User: The target is a beta-lactamase hydrolase-like protein phosphatase-like domain-containing protein from Alphaproteobacteria.

Target sequence: MTQPKRLSDRLSVTPQIDPADMQELAAAGFRSVISNRPDGEEPDQPDWTTIERAARDAGMDARHIPVTPSAISDEDAARFRAALEELPGPIVGFCRTGARSTSLWALSNAGQRSAEELIRTAADAGYDIAALHDRLAKR

Starting minibinder: SLEQIAQYYLRGVKQYEELFRQGKMKPEYAQHYYYYRDQYRKYYQQWREQQERQGGHHFHRPDD

This is the structural model for those sequences.
Amino acid sequence: MTQPKRLSDRLSVTPQIDPADMQELAAAGFRSVISNRPDGEEPDQPDWTTIERAARDAGMDARHIPVTPSAISDEDAARFRAALEELPGPIVGFCRTGARSTSLWALSNAGQRSAEELIRTAADAGYDIAALHDRLAKR
Amino acid sequence: SLEQIAQYYLRGVKQYEELFRQGKMKPEYAQHYYYYRDQYRKYYQQWREQQERQGGHHFHRPDD
């Protein structure tokens, strides 16, 4: 499985997690998983119910906050921020590539950290979120 | 055909997913799941390349 990339003390992000990965993630110390991926994007994509069951069988909490890449709202960011506060950490978030999870994290933190810092942190983890600059700077 | 081979492995992926959904997974099943998924991706990619050489459209997966 791909190594999750750390964005903060509480959150790492990764491409799609397979149900078979959950035991390894739990052994690595993750306590929760968040999927930001809607069901049905690819034929070999595990559905949410499979992901949720595999996570819980590995002893992790699981949360589904699905977003489409072109339509991440401030409400989605608020839901994601609430999940980061409520779920036991460390948390691993995923979508197809990890980019949506990273965007949600950045929007969740926009009032707390500068746009430039958020973009740099994402870039160090391998994610280009520069297109969000104005949304991140407004908060 | 490459498509039929890919679909065979995809059916395997879905069968192992069902075991995960039912809580019936064993450690050896995890390796079988990875094998079927990797084979599906391999033959699906070969099928896409064959379609491109035969004048088919190249399909991008959407960005996140």

All structures and binding outcomes here are computed predictions, untested by experiment.

What does E17L/R21T do to the binder?

Advisor: It is predicted to be tolerated, ranking about level with the start, which remains the best design so far. In the binder's first helix, Leu17 keeps Glu17's contact with target Pro46 and trades Thr50 for Pro19. Thr21 still hydrogen-bonds to target Thr50 and Arg53, but lacks Arg21's salt bridge to Asp47. Binder Lys14 also loses its hydrogen bonds to the target backbone. The contacts do not show why these losses cost so little.

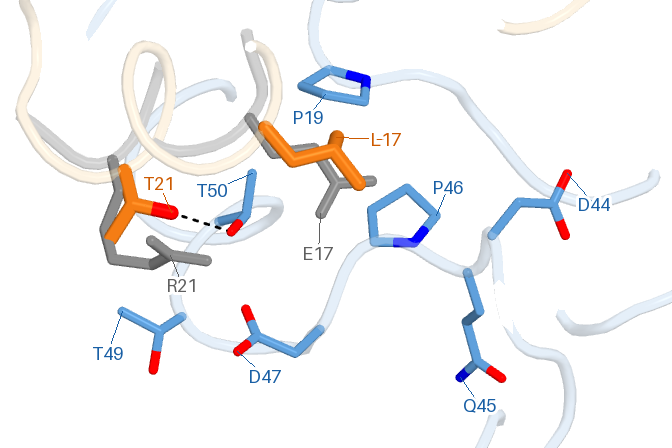
E17L/R21T near target Pro19, Pro46, Asp47 and Thr50, with old side chains gray, new ones orange and target residues blue. These views use one predicted model apiece and draw its polar contacts as dashes; the discussion ignores those that don't recur across predictions.

User: What about R21L/Y40V?

Advisor: That variant ranks far worse. It cannot be placed reliably on the target, so its contacts are unknown. Leucine cannot make binder Arg21's polar links to target Asp47, Thr49 and Thr50, and valine is much smaller than Tyr40, which rests against target Asp44 from the second helix. Either loss could matter.

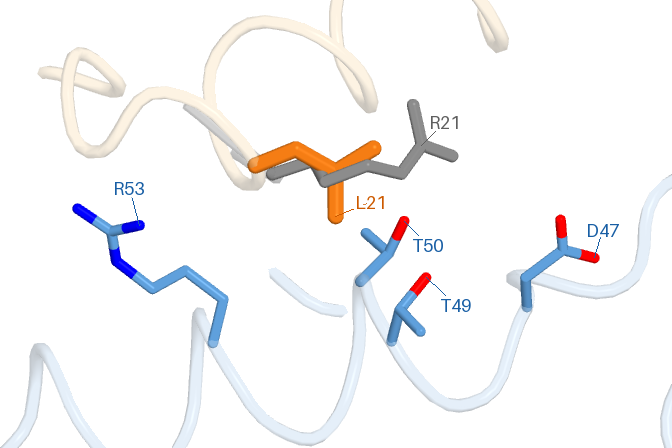
R21L with target Asp47, Thr49, Thr50 and Arg53.

User: How does L10S/K14V fare?

Advisor: It is predicted to be severely damaging. In the first helix, Leu10 lies against target Pro43 and Asp44, while Lys14 hydrogen-bonds to the backbone of Pro43 and Gln45. Serine offers little nonpolar surface and valine has no side-chain donor, so both holds on this target loop may fail. No dependable pose emerges to confirm that.

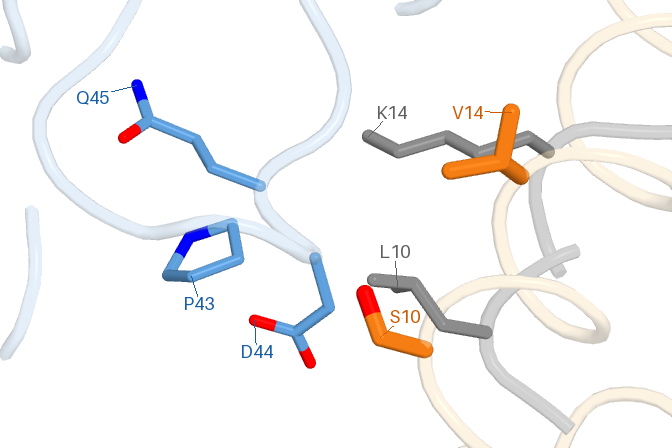
L10S/K14V beside target Pro43, Asp44 and Gln45.

User: And Q7A/P62R?

Advisor: The modelled interaction is essentially unchanged, and the pair is not kept. Binder position 7 has no lasting target contact as glutamine or alanine. In the binder's tail, Arg62 loses the backbone hydrogen bond that Pro62 makes to target Arg96, and Asp64 loses its salt bridge to the same residue. This suggests that those links contribute little.

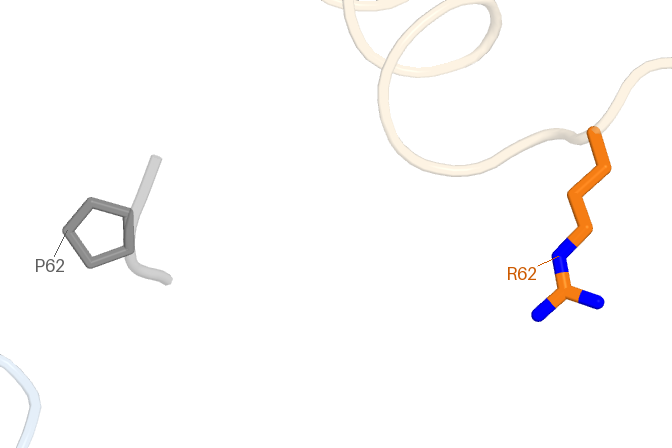
P62R with the old binder overlaid on the new pose and no target residue near enough to draw.

User: What happens with R21T/D63L?

Advisor: The design is predicted to bind more weakly. Binder Thr21 again gives up the salt bridge to target Asp47 and the hydrogen bond to Thr49. In the tail, Asp63 only grazes target Pro69, and Leu63 adds equally faint contacts with Glu41, Arg96 and Arg100. Since R21T is tolerated alongside E17L, either Leu63 is a liability or Leu17 compensates in that earlier step.

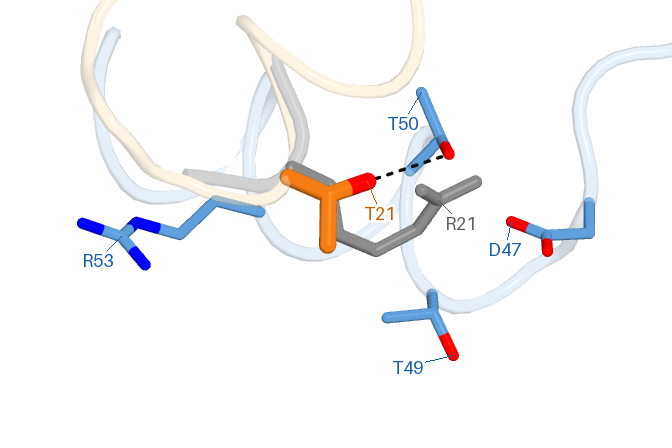
R21T near target Asp47, Thr49, Thr50 and Arg53.

User: What does E17Q/Y34R do?

Advisor: It is predicted to be advantageous, and becomes the best design so far. Binder Gln17 stays against target Pro46 and adds a hydrogen bond to the backbone of Asp44, which an amide can donate and a charged glutamate cannot. In the second helix, Arg34 keeps Tyr34's hydrogen bond to the backbone of target Ala20 and forms salt bridges with Asp21 and Glu24. Both substitutions make the binder more positive, which plausibly suits this acidic surface, but their contributions cannot be separated.

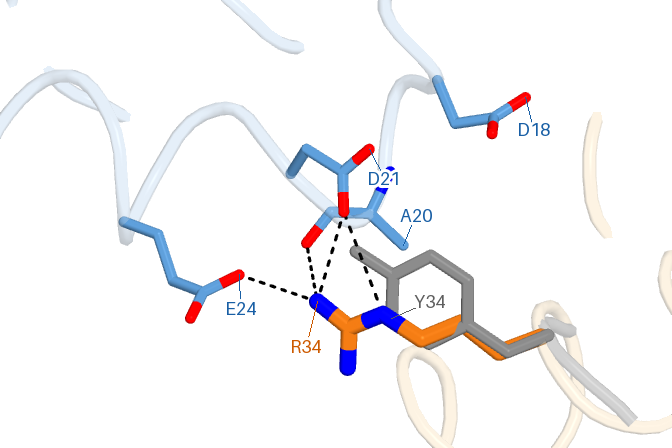
Y34R with target Asp18, Ala20, Asp21 and Glu24.

User: Building on E17Q/Y34R, how does G23Y/D64L compare?

Advisor: The modelled interaction gets weaker. Binder Gly23, in the loop between the helices, skims target Arg53 and Asp57, and the much larger tyrosine merely brushes Arg53. At the binder's end, Leu64 loses Asp64's contact with target Thr97. The cost may come from that loss or from replacing a flexible glycine in a turn.

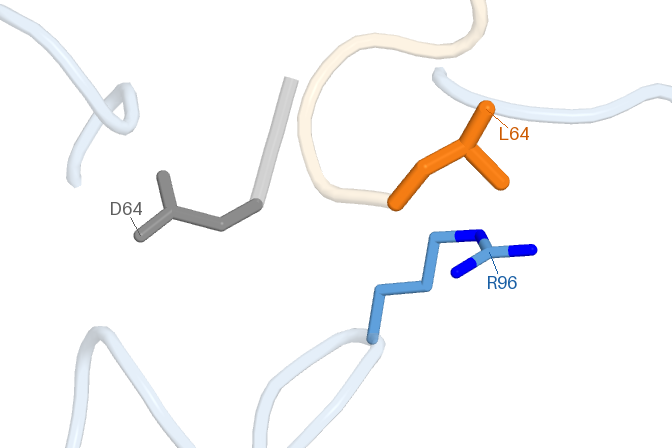
D64L near target Arg96, with the old binder overlaid on the new pose.

User: And G23D/D63E?

Advisor: This step ranks much worse, and the contacts do not explain it. Binder Asp23 stays at the fringe of target Arg53 and Asp57, while Glu63 sits more loosely against target Pro69 than Asp63 does. Both variants that replace Gly23 lose ground, hinting that the turn prefers glycine, although each carries a second substitution.

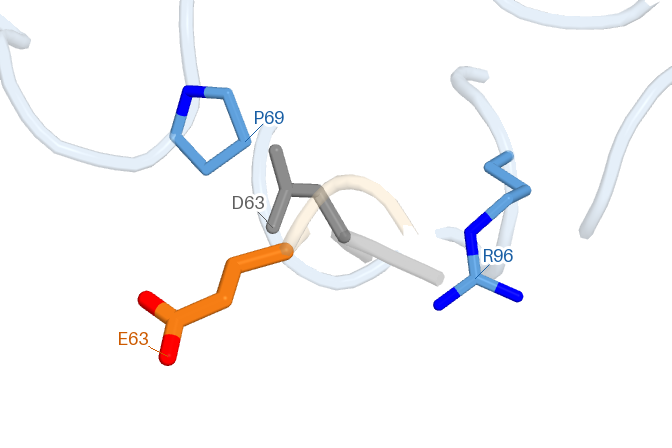
D63E beside target Pro69 and Arg96.

User: What is the outcome for Q17M/R34I?

Advisor: Binding is predicted to be far weaker. Binder Met17 lies along target Asp44, Gln45 and Pro46 but cannot donate glutamine's hydrogen bond. Ile34 makes no persistent contact, whereas Arg34 engages target Ala20, Asp21 and Glu24. Losing these polar links probably outweighs the added packing and a regained salt bridge between binder Arg21 and target Asp47.

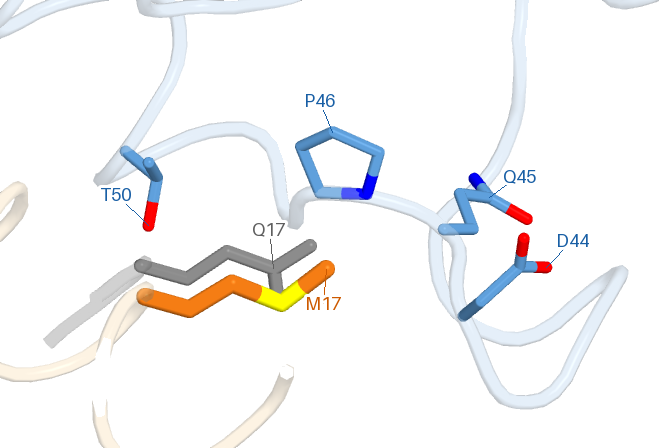
Q17M with target Asp44, Gln45, Pro46 and Thr50.

User: How about L10V/Y40E?

Advisor: The pair is predicted to be highly damaging, leaving no trustworthy bound arrangement. Binder Leu10 and Tyr40 both lean on target Asp44, with Leu10 also covering Pro43. Valine shortens one side chain, and glutamate replaces an aromatic ring with a negative charge. Repulsion from target Asp44 is a reasonable guess, though this step does not isolate it.

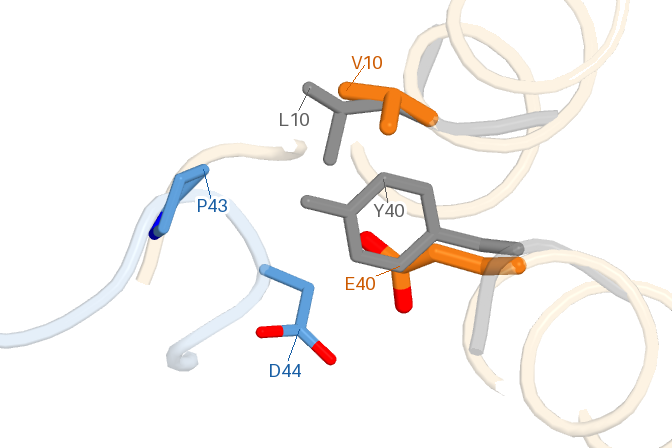
L10V/Y40E overlaid on the earlier design's pose, beside target Pro43 and Asp44.

User: What does L10M/R41Y give?

Advisor: A much weaker modelled interaction. Binder Met10 covers target Pro43 and Asp44 as leucine does. Tyr41, in the second helix, touches and hydrogen-bonds to target Asp44, but cannot reproduce Arg41's salt bridge. The missing charge is the likelier cause, although methionine may contribute.

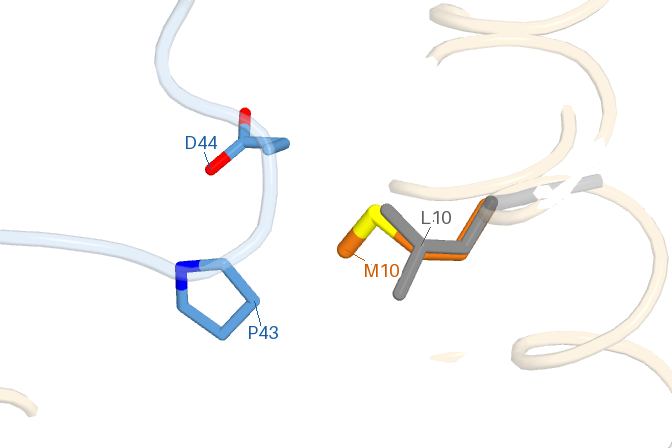
L10M against target Pro43 and Asp44.

User: And K14F/Y33F?

Advisor: It ranks far worse, and its position on the target is too uncertain to read contacts from. In the best design so far, Lys14 hydrogen-bonds to the backbone of target Pro43, and Tyr33 hydrogen-bonds to target Asp18 while resting against it and Pro19. Phenylalanine can make neither bond, which may explain the drop.

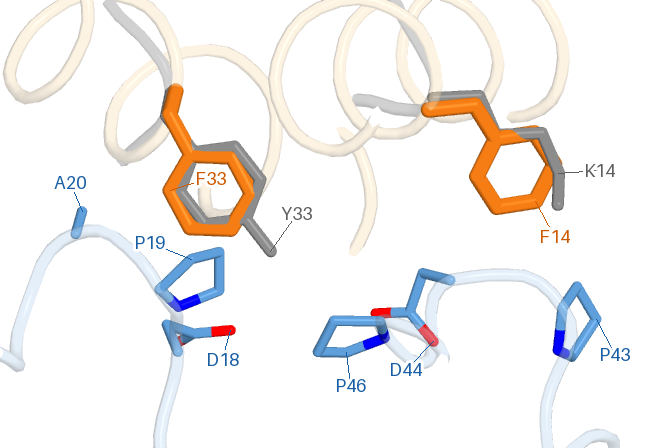
K14F/Y33F overlaid on the earlier design's pose, with target Asp18, Pro19, Pro43 and Asp44.

User: Where does Q17A/D63Q land?

Advisor: It is predicted to bind much more weakly. Binder Ala17 loses glutamine's contacts with target Asp44 and Pro46 and scarcely reaches Thr50. Gln63 loosens the tail's contact with target Pro69, and binder Tyr33 loses its hydrogen bond to target Asp18. Alanine is probably too short for position 17, though the tail substitution could share the blame.

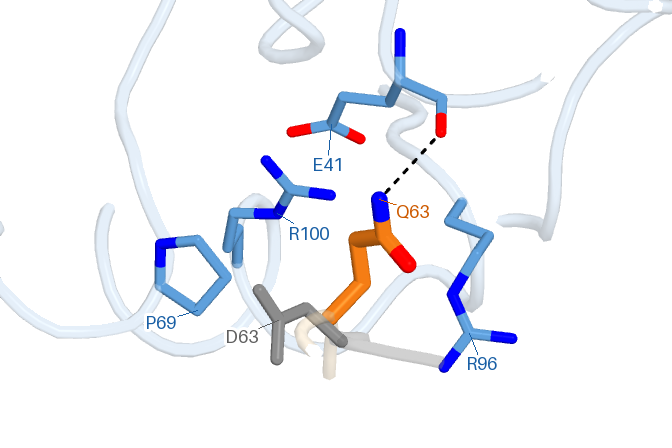
D63Q near target Glu41, Pro69, Arg96 and Arg100.

User: What happens with Q17H/Y40F?

Advisor: The modelled interaction gets stronger, and both substitutions join Arg34 in the best design so far. Binder His17 gives up the hydrogen bond to the backbone of target Asp44 but fits against Thr50 as well as Pro46. Phe40 covers target Pro43 in addition to Asp44. Nearby, binder Phe20 gains contact with target Thr50, and Arg21 links to Asp47 and Thr50. Broader packing and those polar links plausibly explain the gain, with the credit belonging to the pair.

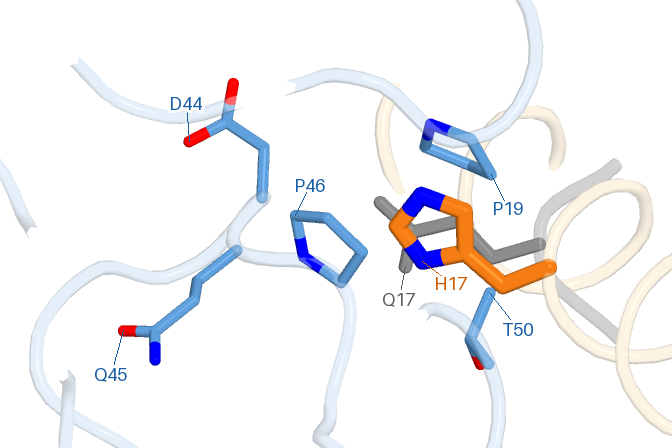
Q17H with target Pro19, Asp44, Pro46 and Thr50.

User: From that design, what does Y33R/F40R do?

Advisor: It is predicted to be very damaging, and the binder shifts on the target. Tyr33 spreads over target Asp18, Pro19 and Ala20, whereas Arg33 forms a salt bridge with Asp18 and a hydrogen bond to the backbone of Asp44. Arg40 hardly meets target Pro43 and Asp44, and binder Arg34 loses its bond to target Ala20. Extra positive charge apparently cannot stand in for these rings, even on an acidic surface.

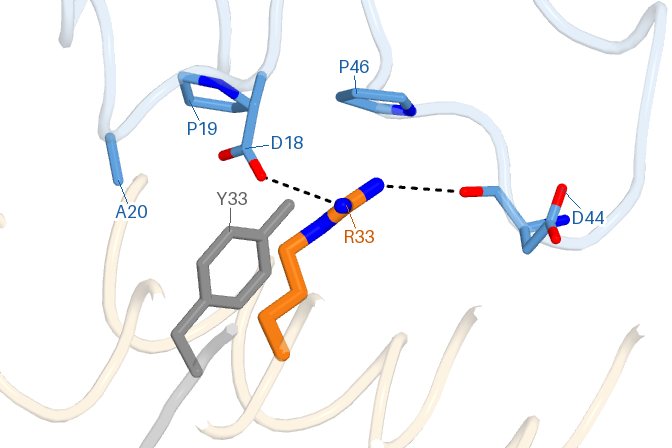
Y33R among target Asp18, Pro19, Ala20 and Asp44.

User: How does H17Q/Y44I compare?

Advisor: It ranks worse. Binder Gln17 recovers its hydrogen bond to the backbone of target Asp44 but lacks histidine's contact with Thr50. Ile44, in the second helix, loses Tyr44's contact with target Pro43. Binder Phe20 also lets go of target Ala20 and Thr50, and Arg21 of Asp47. The thinner interface fits the result, but either substitution could be responsible.

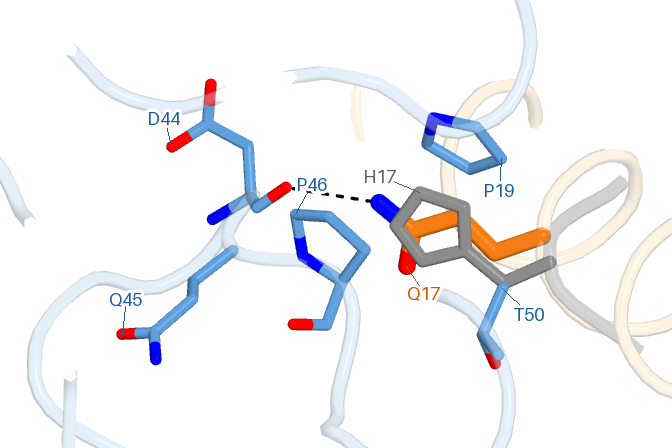
H17Q beside target Asp44, Gln45, Pro46 and Thr50.

User: And L10V/R41K?

Advisor: This step is predicted to be tolerated, with no real change in rank, and is not carried forward. Binder Val10 retains leucine's contacts with target Pro43 and Asp44, and Lys41 preserves the salt bridge to Asp44. That supports a role for positive charge at position 41, and points to Glu40 as the likelier problem in L10V/Y40E.

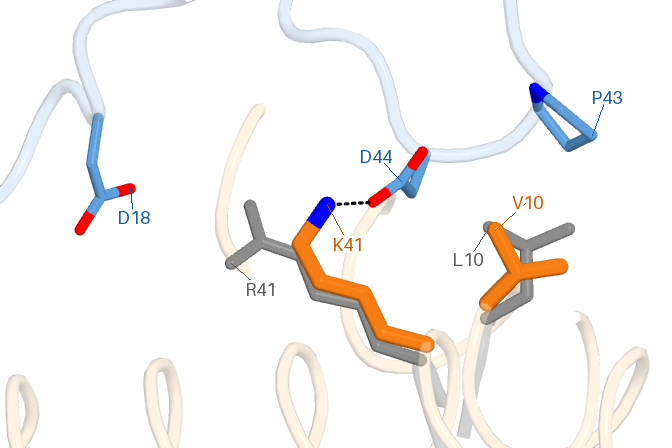
L10V/R41K with target Asp18, Pro43 and Asp44.

User: What about F20L/R61W?

Advisor: The modelled interaction gets far weaker. Binder Phe20 rests on target Pro19, Ala20 and Thr50, while Leu20 meets Arg53 and Ala54 instead. Binder Tyr33 loses contact with Pro19 too. In the tail, Trp61 keeps Arg61's contact with target Pro43 and adds Glu42. Uncovering target Pro19 seems the likelier cause, although the tryptophan is not tested alone.

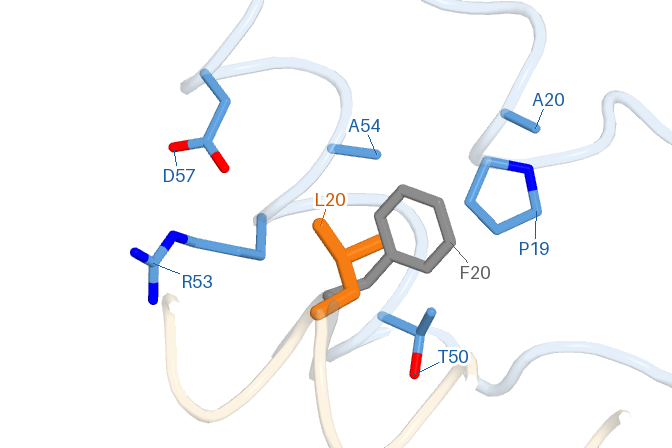
F20L near target Pro19, Ala20, Thr50, Arg53 and Ala54.

User: Which design ranks best overall?

Advisor: The one carrying E17H/Y34R/Y40F, which ranks far better than the start and has a confidently predicted interface.

Its sequence: SLEQIAQYYLRGVKQYHELFRQGKMKPEYAQHYRYYRDQFRKYYQQWREQQERQGGHHFHRPDD

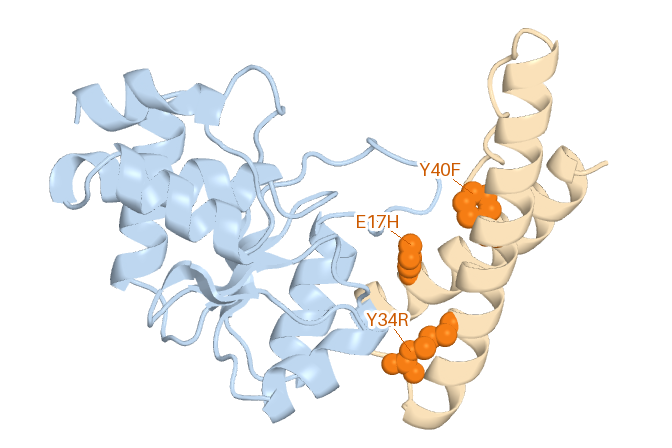
The whole final complex, with the target pale blue, the binder pale orange and the E17H/Y34R/Y40F side chains as orange spheres.

User: What does this target want from a binder?

Advisor: The predictions favor two helices that cover the target's prolines with rings and other nonpolar groups, while pairing the neighboring aspartates with positive charges. Because the substitutions come in pairs, preferences at single positions are inferences.

For packing, they favor binder Phe20 and Tyr33 over target Pro19 and Ala20, with the tyrosine also bonding to Asp18. Binder Phe40, Tyr44 and a leucine or valine at position 10 cover target Pro43. Binder position 17 appears to need enough length to reach target Pro46, with histidine in the best design.

For polar contacts, they favor binder Arg34 at target Asp21, Arg37 at Asp18, arginine or lysine at position 41 opposite Asp44, and Lys14 at the backbone of Pro43, though Arg37 is never varied. Binder Arg21 pairs with target Asp47, but threonine is tolerated there in one combination.

The predictions disfavor replacing the interface rings with smaller or charged side chains, removing the positive charges at binder positions 14, 34 and 41, and probably replacing Gly23 in the turn. No variant with a tail substitution ranks better, which suggests that the helices carry the interface.